# Fitting a nanobody to a bacterial lipoprotein

The surface this nanobody covers centers on a helix of its target, a periplasmic or secreted lipoprotein from bacteria. Leucine and isoleucine lie beside lysine and histidine there, so a binder meets nonpolar and charged groups close together.

Target sequence: MKSISGKIFCKLLHLHGWQLQRIRGSHHIYTHPSRSEILTVPVHGNQDLKIGTLSKLLKDAGLTEHDF

Starting nanobody: EVQLVESGGGVVQPGGSLRLSCAASGFTISDYDMYWYRQAAGIERELIAYIATNGIRAYVDSVKGRFTISRDNSENTMYLQMNSLRAEDTGLYYCARDKDPDGAISYLYDDAHHWGQGTLVTVSS

Folding the sequences together gives this model.
């Protein structure tokens, strides 16, 4: 699986109904009205997420690598 | 000066196809994240498709599998191929160039900095 940046992941979250609640440093915190998960996305310009971080975020968001 | 000009809209039957174009000038289209939005009459515009500078593409669920965003860097033009059109796809379609006022996030309702004037798509029942 190729990784993407936190910036792109946040845009993917927006396309799927996730709402930005707050930003704490480089961490962008998202919730979704229909889900219980709280997502913390590290955003460092265009730097790609570590694969493990991306995999967990996708799982928690109910998304897969096929969504990008 | 930055300009975006949408074209390719028209009247089409349900199930039909259209290809929208977004001709860019004043900047190199491959240097920016780019968007397609649509707006039905009396409703707020909605983001429907996104293409990143590295070629990653994403879509809202209502168009996924039917619409394809792309760009041709040699023509400095972005496209939206729309297949299997439905009555609910009727609206004014805008292309937009990324602007990120908070550094990393371009999803707020005024995120895009430059907009075209729109091209009208009507799917007749």
């Amino acid at each position: 699986m190729k990784s993407i940046s936190g910036k792109i992941f946040c845009k993917l979250l927006h396309l799927h109904g996730w709402q930005l609640q707050r930003i704490r440093g480089s961490h962008h915190i998202y919730t979704h009205p229909s889900r219980s998960e709280i997502l913390t996305v590290p955003v460092h310009g265009n730097q790609d997420l570590k694969i493990g971080t991306l995999s967990k975020l996708l799982k928690d968001a109910g998304l897969t690598e096929h969504d990008f | 000066e930055v300009q975006l000009v949408e074209s390719g809209g028209g009247v089409v039957q349900p199930g039909g196809s259209l290809r929208l174009s977004c001709a860019a000038s004043g900047f190199t289209i491959s240097d920016y994240d780019m968007y397609w939005y649509r707006q039905a009459a009396g409703i707020e515009r909605e983001l429907i498709a996104y293409i990143a500078t590295n070629g990653i593409r994403a879509y809202v669920d209502s168009v996924k599998g039917r619409f394809t965003i792309s760009r041709d860097n040699s023509e400095n033009t972005m496209y939206l191929q729309m297949n299997s059109l439905r009555a609910e796809d009727t609206g004014l379609y805008y292309c937009a160039r990324d602007k990120d006022p908070d550094g990393a996030i371009s999803y707020l309702y005024d995120d895009a900095h430059h907009w075209g004037q729109g091209t009208l798509v009507t799917v007749s029942s």

Every verdict on binding here comes from computation rather than experiment, as does every structure. Residues are numbered sequentially along each chain, not by an antibody scheme, and belong to the binder unless identified as the target's.

In the starting model, Tyr35 hydrogen-bonds to target Lys11, and both Tyr35 and Tyr50 lie against that lysine. Leu47 covers target His14 and Leu15, Ala52 and Ile56 meet target Ile8, and Lys64 forms a salt bridge with target Asp67. Each candidate is compared with its parent, the best design so far.

## 1. What does Tyr59→Met/Tyr107→Thr do?

The pair is predicted to be deleterious. In the parent, Tyr59 of CDR2 only grazes target Leu15 and His16, and Tyr107 of CDR3 has no consistent partner. The candidate cannot be placed reliably on the target, and such sparse contacts do not explain why.

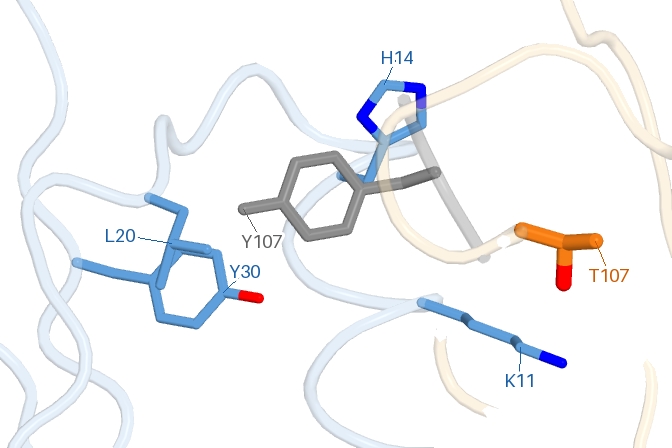
Tyr107→Thr, overlaid on the parent's pose, with the old side chain gray, the new one orange and target Lys11, His14, Leu20 and Tyr30 blue. The close-ups each come from a single predicted structure, whose polar contacts are dashed; the text counts only contacts that most of the models share.

## 2. How does Asp98→Tyr/Ile105→Val fare?

It is a predicted loss. Both changes are in CDR3, where Asp98 brushes target Lys7 and Ile105 rests on target His28. The candidate's binding geometry is uncertain, but removing a negative charge near lysine or shortening a packing side chain could each be costly.

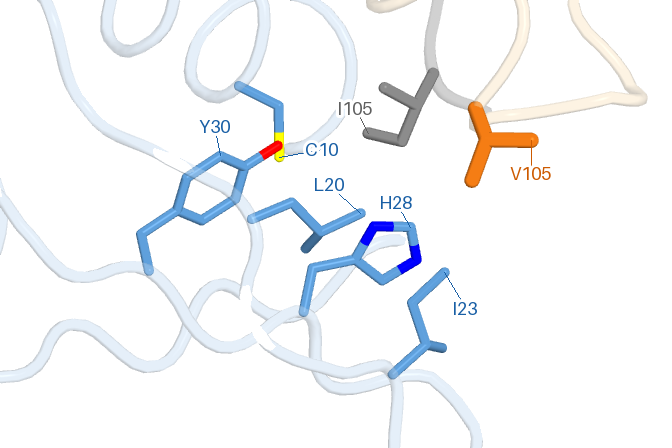
Ile105→Val, overlaid on the parent's pose, with target Leu20, Ile23 and His28.

## 3. What follows from Asp33→Glu/Gly103→Ala?

These changes are computed to be unfavorable. Asp33 in CDR1 and Gly103 in CDR3 both lie at the edge of target Lys7, and no dependable arrangement emerges after the swaps. Each adds just one carbon, which may be enough to misplace a charge or restrict a loop.

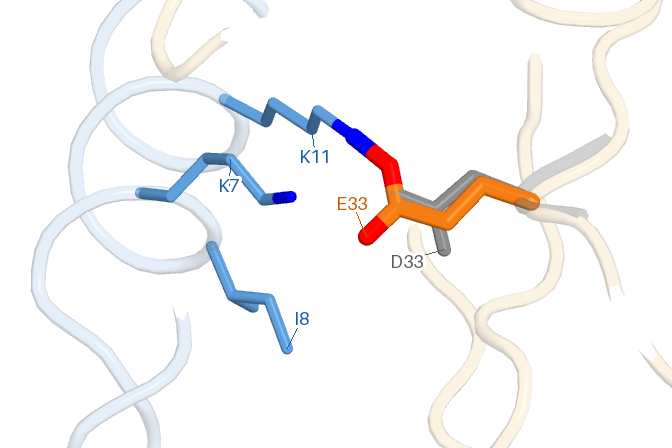
Asp33→Glu with target Lys7, Ile8 and Lys11.

## 4. What is the effect of Tyr50→Trp?

This change is predicted to be harmful. Tyr50 in CDR2 lies against target Lys11, whereas the tryptophan candidate finds no clear placement. The larger double ring may not fit against the helix.

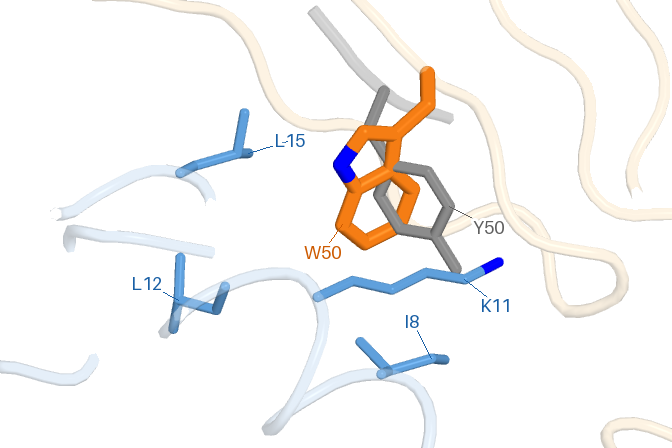
Tyr50→Trp with target Ile8, Lys11, Leu12 and Leu15.

## 5. How does Ile56→Trp/Ser106→Glu compare with the parent?

The result is a predicted loss. Ile56 in CDR2 nestles against target Ile4 and Ile8, while Ser106 in CDR3 makes no lasting contact. Tryptophan could crowd those isoleucines, but the new complex is too uncertain to tell, and the added charge may also matter.

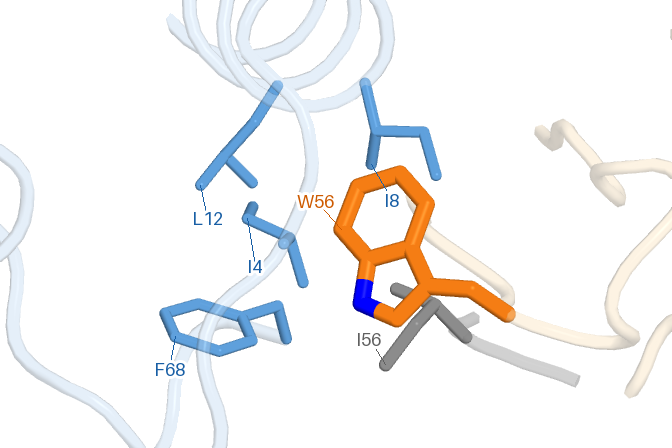
Ile56→Trp with target Ile4, Ile8, Leu12 and Phe68.

## 6. What happens with Ala52→Tyr/Ser106→Tyr?

Together they are predicted to be deleterious. Ala52 in CDR2 already reaches target Ile8 despite its small size, suggesting little room for a ring. The candidate has no reliable bound model, and a cost from replacing the unengaged Ser106 cannot be excluded.

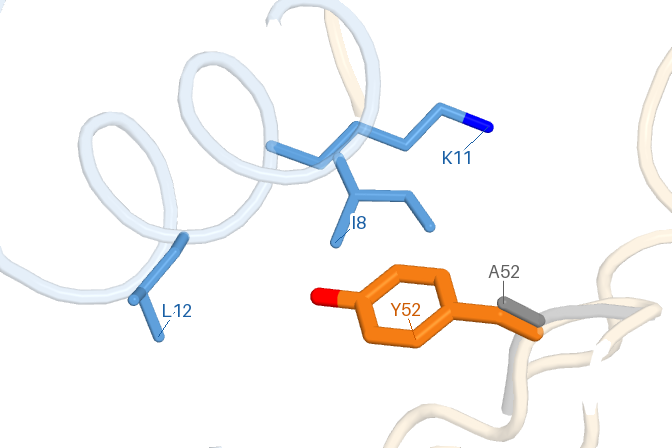
Ala52→Tyr with target Ile8, Lys11 and Leu12.

## 7. What does Tyr107→Trp do?

It is predicted to be neutral, so the parent stays. Where tyrosine has no regular partner, tryptophan leans on target Lys7, and Tyr109 gains a hydrogen bond to target Tyr30. Additional contacts do not necessarily improve predicted binding.

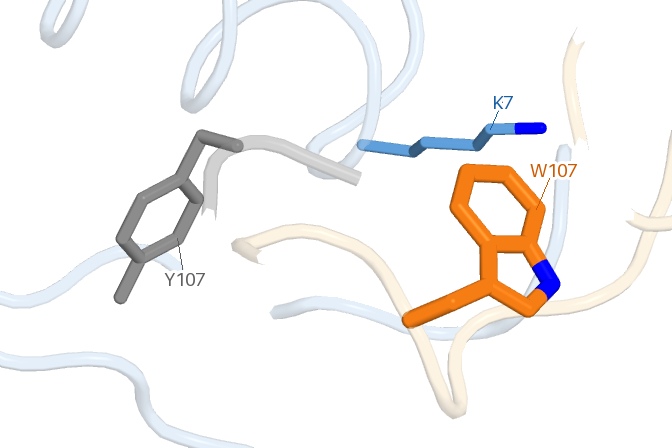
Tyr107→Trp with target Lys7, the parent overlaid on the candidate's pose.

## 8. How does Ala104→Tyr fare?

The change is computed to be unfavorable. Ala104 in CDR3 has no stable contact with the target, and with tyrosine the whole binder's placement becomes doubtful. The contacts offer no explanation.

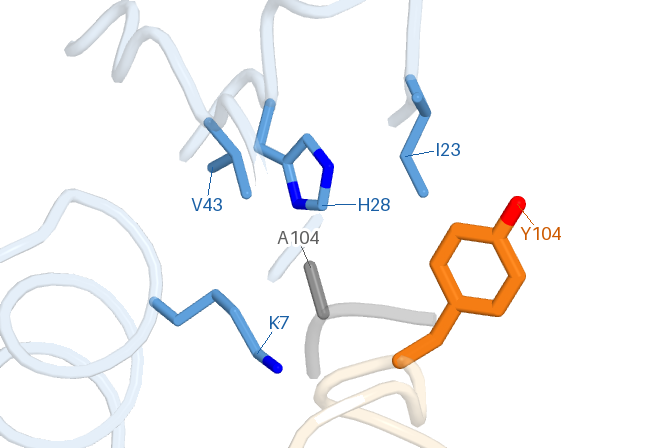
Ala104→Tyr with target Lys7, Ile23, His28 and Val43.

## 9. What follows from Tyr59→Leu/Asp98→Ser?

This pair is predicted to be harmful. The parent's Tyr59 skims target Leu15 and His16, and its Asp98 skims target Lys7, while the candidate yields no trustworthy complex. Losing either the ring or the charge could be responsible.

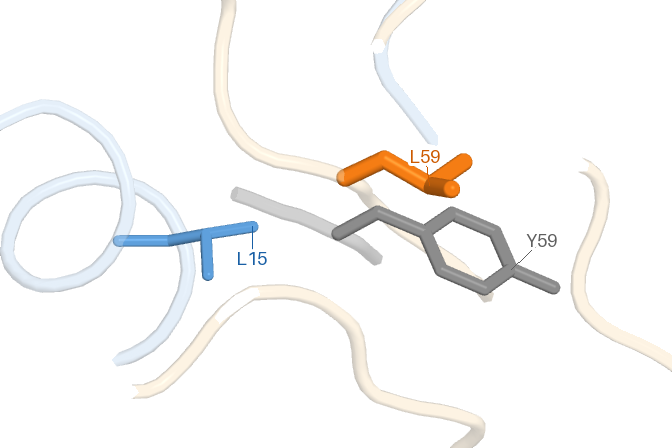
Tyr59→Leu with target Leu15.

## 10. What is the effect of Tyr50→Phe?

It brings a large predicted gain, and this candidate becomes the parent. Tyrosine lies against target Lys11 alone, but phenylalanine also engages target Ile8, Leu12 and Leu15. Elsewhere, Lys64 gains a hydrogen bond to the backbone of target His66.

The two rings differ only by a hydroxyl, which is costly to bury without a hydrogen-bond partner. Removing it probably lets the ring settle among the helix's nonpolar side chains and the hydrocarbon stem of the lysine.

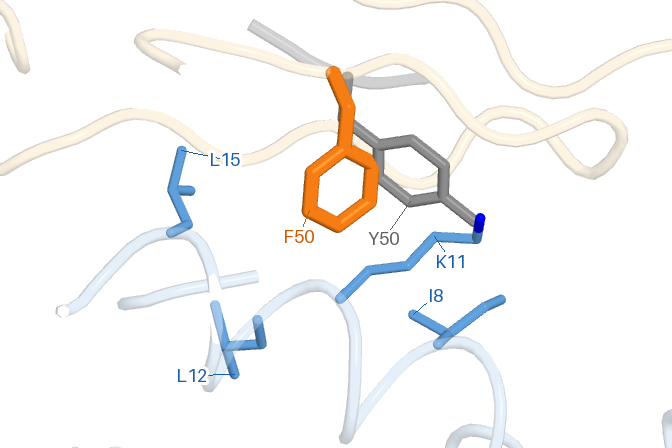
Tyr50→Phe with target Ile8, Lys11, Leu12 and Leu15.

## 11. What happens with Phe50→Trp/Leu108→Trp?

The combination is predicted to be strongly deleterious. The parent holds Phe50 against the helix and Leu108 of CDR3 against target Cys10, but the candidate has no well-defined fit. Candidate 4 suggests excess bulk at position 50, though position 108 may contribute.

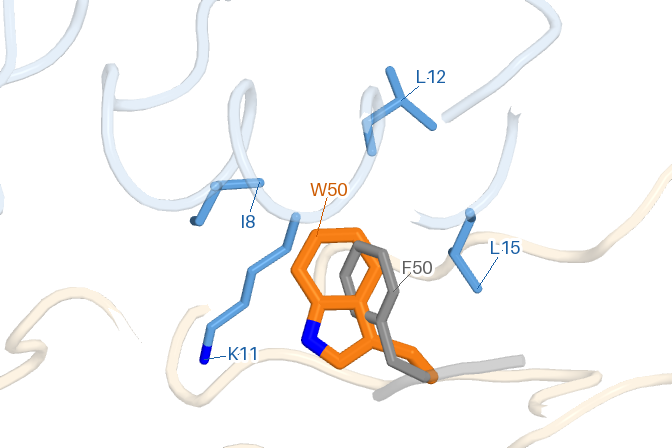
Phe50→Trp with target Ile8, Lys11, Leu12 and Leu15.

## 12. How does Arg57→Thr/Tyr107→Trp compare with the parent?

The pair is predicted to be beneficial, and both changes carry forward. Their partners stay the same: position 57 in CDR2 grazes target Asp67 and Phe68, and position 107 rests on target Leu20 and Ile23.

Unlike in candidate 7, the tyrosine being replaced already sits on this nonpolar patch, which a broader ring may cover better. The effect of Thr57 is not isolated, so neither change earns sole credit.

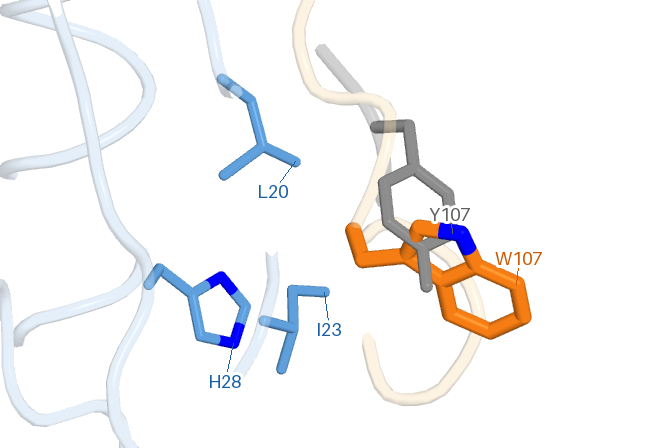
Tyr107→Trp with target Leu20, Ile23 and His28.

## 13. What does Phe50→Tyr do?

Restoring the hydroxyl causes a large predicted loss. The ring keeps target Ile8 and Lys11 but gives up Leu12 and Leu15, and a new contact between Trp107 and target Lys11 does not compensate. This supports the inference that the patch disfavors a polar ring tip.

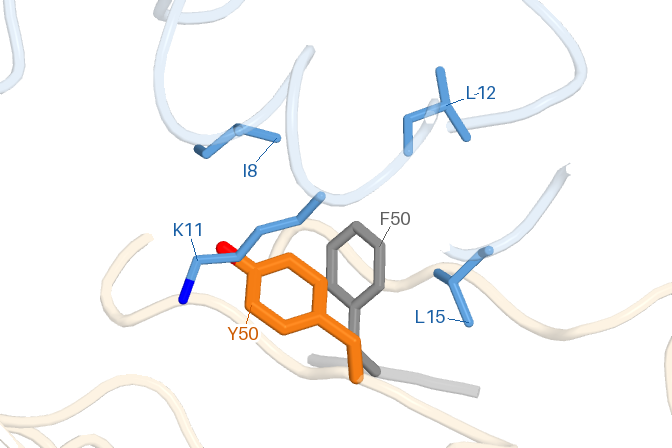
Phe50→Tyr with target Ile8, Lys11, Leu12 and Leu15.

## 14. How does Phe50→Val/Trp107→Met fare?

It is computed to be highly unfavorable. Val50 retains only target Leu15, and Met107 meets target His14 instead of Leu20 and Ile23. Asp33 switches its salt bridge from target Lys11 to Lys7, while Ile56 loses target Ile8. The smaller side chains may let the interface shift.

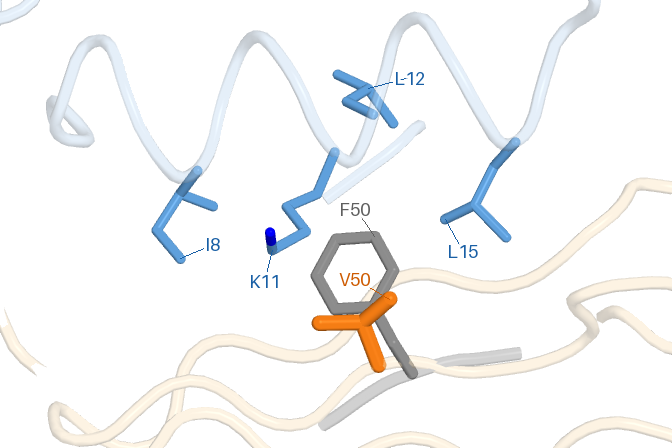
Phe50→Val with target Ile8, Lys11, Leu12 and Leu15.

## 15. What follows from Phe50→Tyr/Trp107→Tyr?

The double reversal is predicted to be very harmful. Tyr50 again misses target Leu12 and Leu15, and Tyr107 keeps no steady hold on the target. Asp33 and Asp98 gain salt bridges to target Lys7, and Ile105 reaches target Val43, but these apparently cannot replace the lost packing.

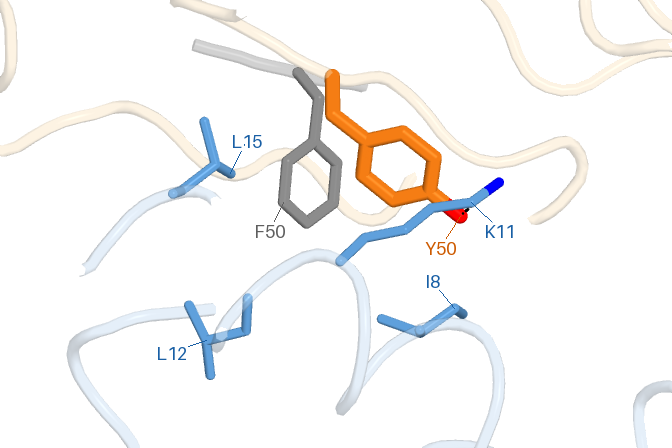
Phe50→Tyr beside target Ile8, Lys11, Leu12 and Leu15.

## 16. What happens with Ile56→Leu/Tyr59→Asp?

A large predicted loss results. Ile56 contacts target Lys2, Ile4 and Ile8, whereas the differently branched leucine contacts target Ile8 and Phe68. Position 59 still skims target Leu15 and His16. Ile105 picks up target His28, but Lys64 loses its salt bridge to target Asp67. Either the altered shape or a new charge beside nonpolar surface could be the cause.

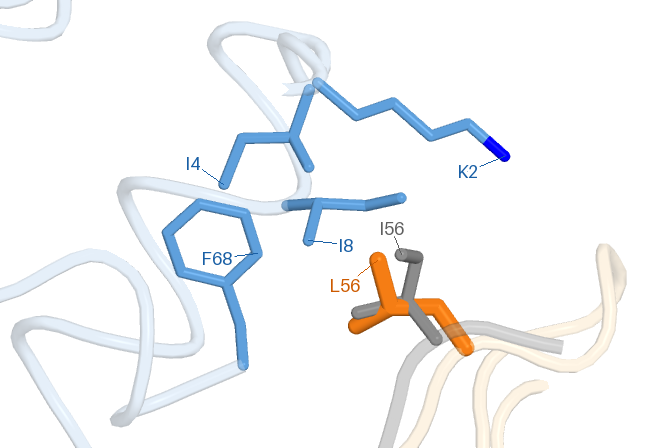
Ile56→Leu with target Lys2, Ile4, Ile8 and Phe68.

## 17. What is the effect of Phe50→Ile?

This change is predicted to be strongly deleterious. Isoleucine holds target Lys11 and Leu15 but not Ile8 or Leu12. Ile56 also loses target Ile8, and Asp98 loses a salt bridge to target Lys11. In exchange, Asp33 pairs with target Lys7 and Trp107 meets target Lys11. Being nonpolar seems insufficient at position 50 without the reach and flat face of a ring.

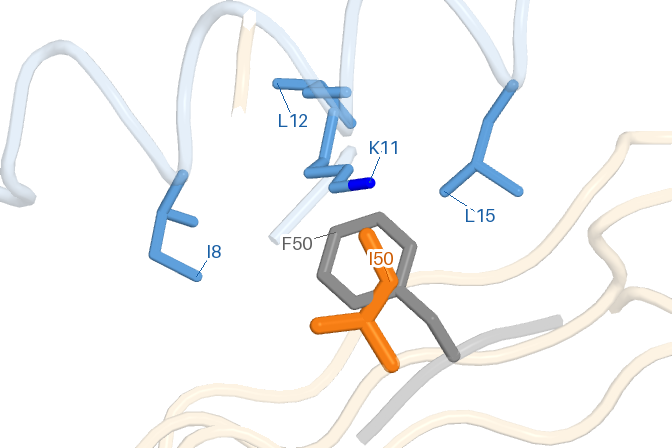
Phe50→Ile with target Ile8, Lys11, Leu12 and Leu15.

## 18. How does Tyr59→Phe/Ala112→Gly fare?

The pair is computed to be favorable and is kept. Phe59 brushes target Leu15 and His16 as tyrosine does, and position 112 in CDR3 stays unengaged. The differences arise elsewhere: the Pro101 backbone hydrogen-bonds to target Lys7, Ile105 meets target Ile23 and Trp107 meets target Cys10, while Phe50 loses target Leu12. Glycine may let CDR3 resettle, or removing the hydroxyl at position 59 may help, but the two effects cannot be separated.

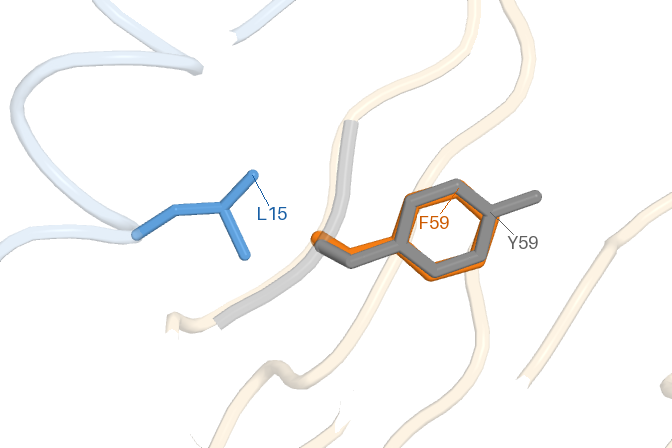
Tyr59→Phe with target Leu15.

## What this target asks of a binder

Candidate 18 is the best design overall. It carries Tyr50→Phe/Arg57→Thr/Tyr59→Phe/Tyr107→Trp/Ala112→Gly, with a large predicted gain over the start and a confidently modelled interface.

Final nanobody: EVQLVESGGGVVQPGGSLRLSCAASGFTISDYDMYWYRQAAGIERELIAFIATNGITAFVDSVKGRFTISRDNSENTMYLQMNSLRAEDTGLYYCARDKDPDGAISWLYDDGHHWGQGTLVTVSS

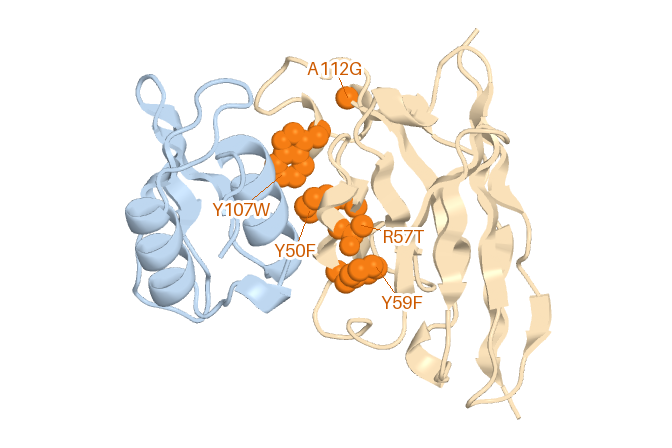
The final complex, with the target pale blue, the binder pale orange and side chains that differ from the start as orange spheres.

The predictions most clearly favor phenylalanine at position 50, against target Ile8, Lys11 and Leu15. Around it, the best design keeps a small Ala52 on target Ile8, a branched Ile56 on target Lys2, Ile4 and Phe68, and nonpolar framework residues Leu47 and Val60 on target Leu15. CDR3 adds further hydrophobic side chains: Ile105 on target Ile23, Trp107 on target Cys10, Lys11 and His14, and Leu108 on target His14 and Leu20.

Polar partners complete the modelled interface. Asp33 and Tyr35 hold target Lys11, and Lys64 pairs with target Asp67, although the like-charged Asp61 sits close by. Thr57, Phe59, Trp107 and Gly112 show predicted gains only in paired changes, so their individual value is less certain.

Above all, the predictions disfavor a hydroxyl-bearing, oversized or aliphatic side chain at position 50. They also count against tyrosine at 104 and, more tentatively, against bulky rings at 52 and 56 or loss of the ring at 59.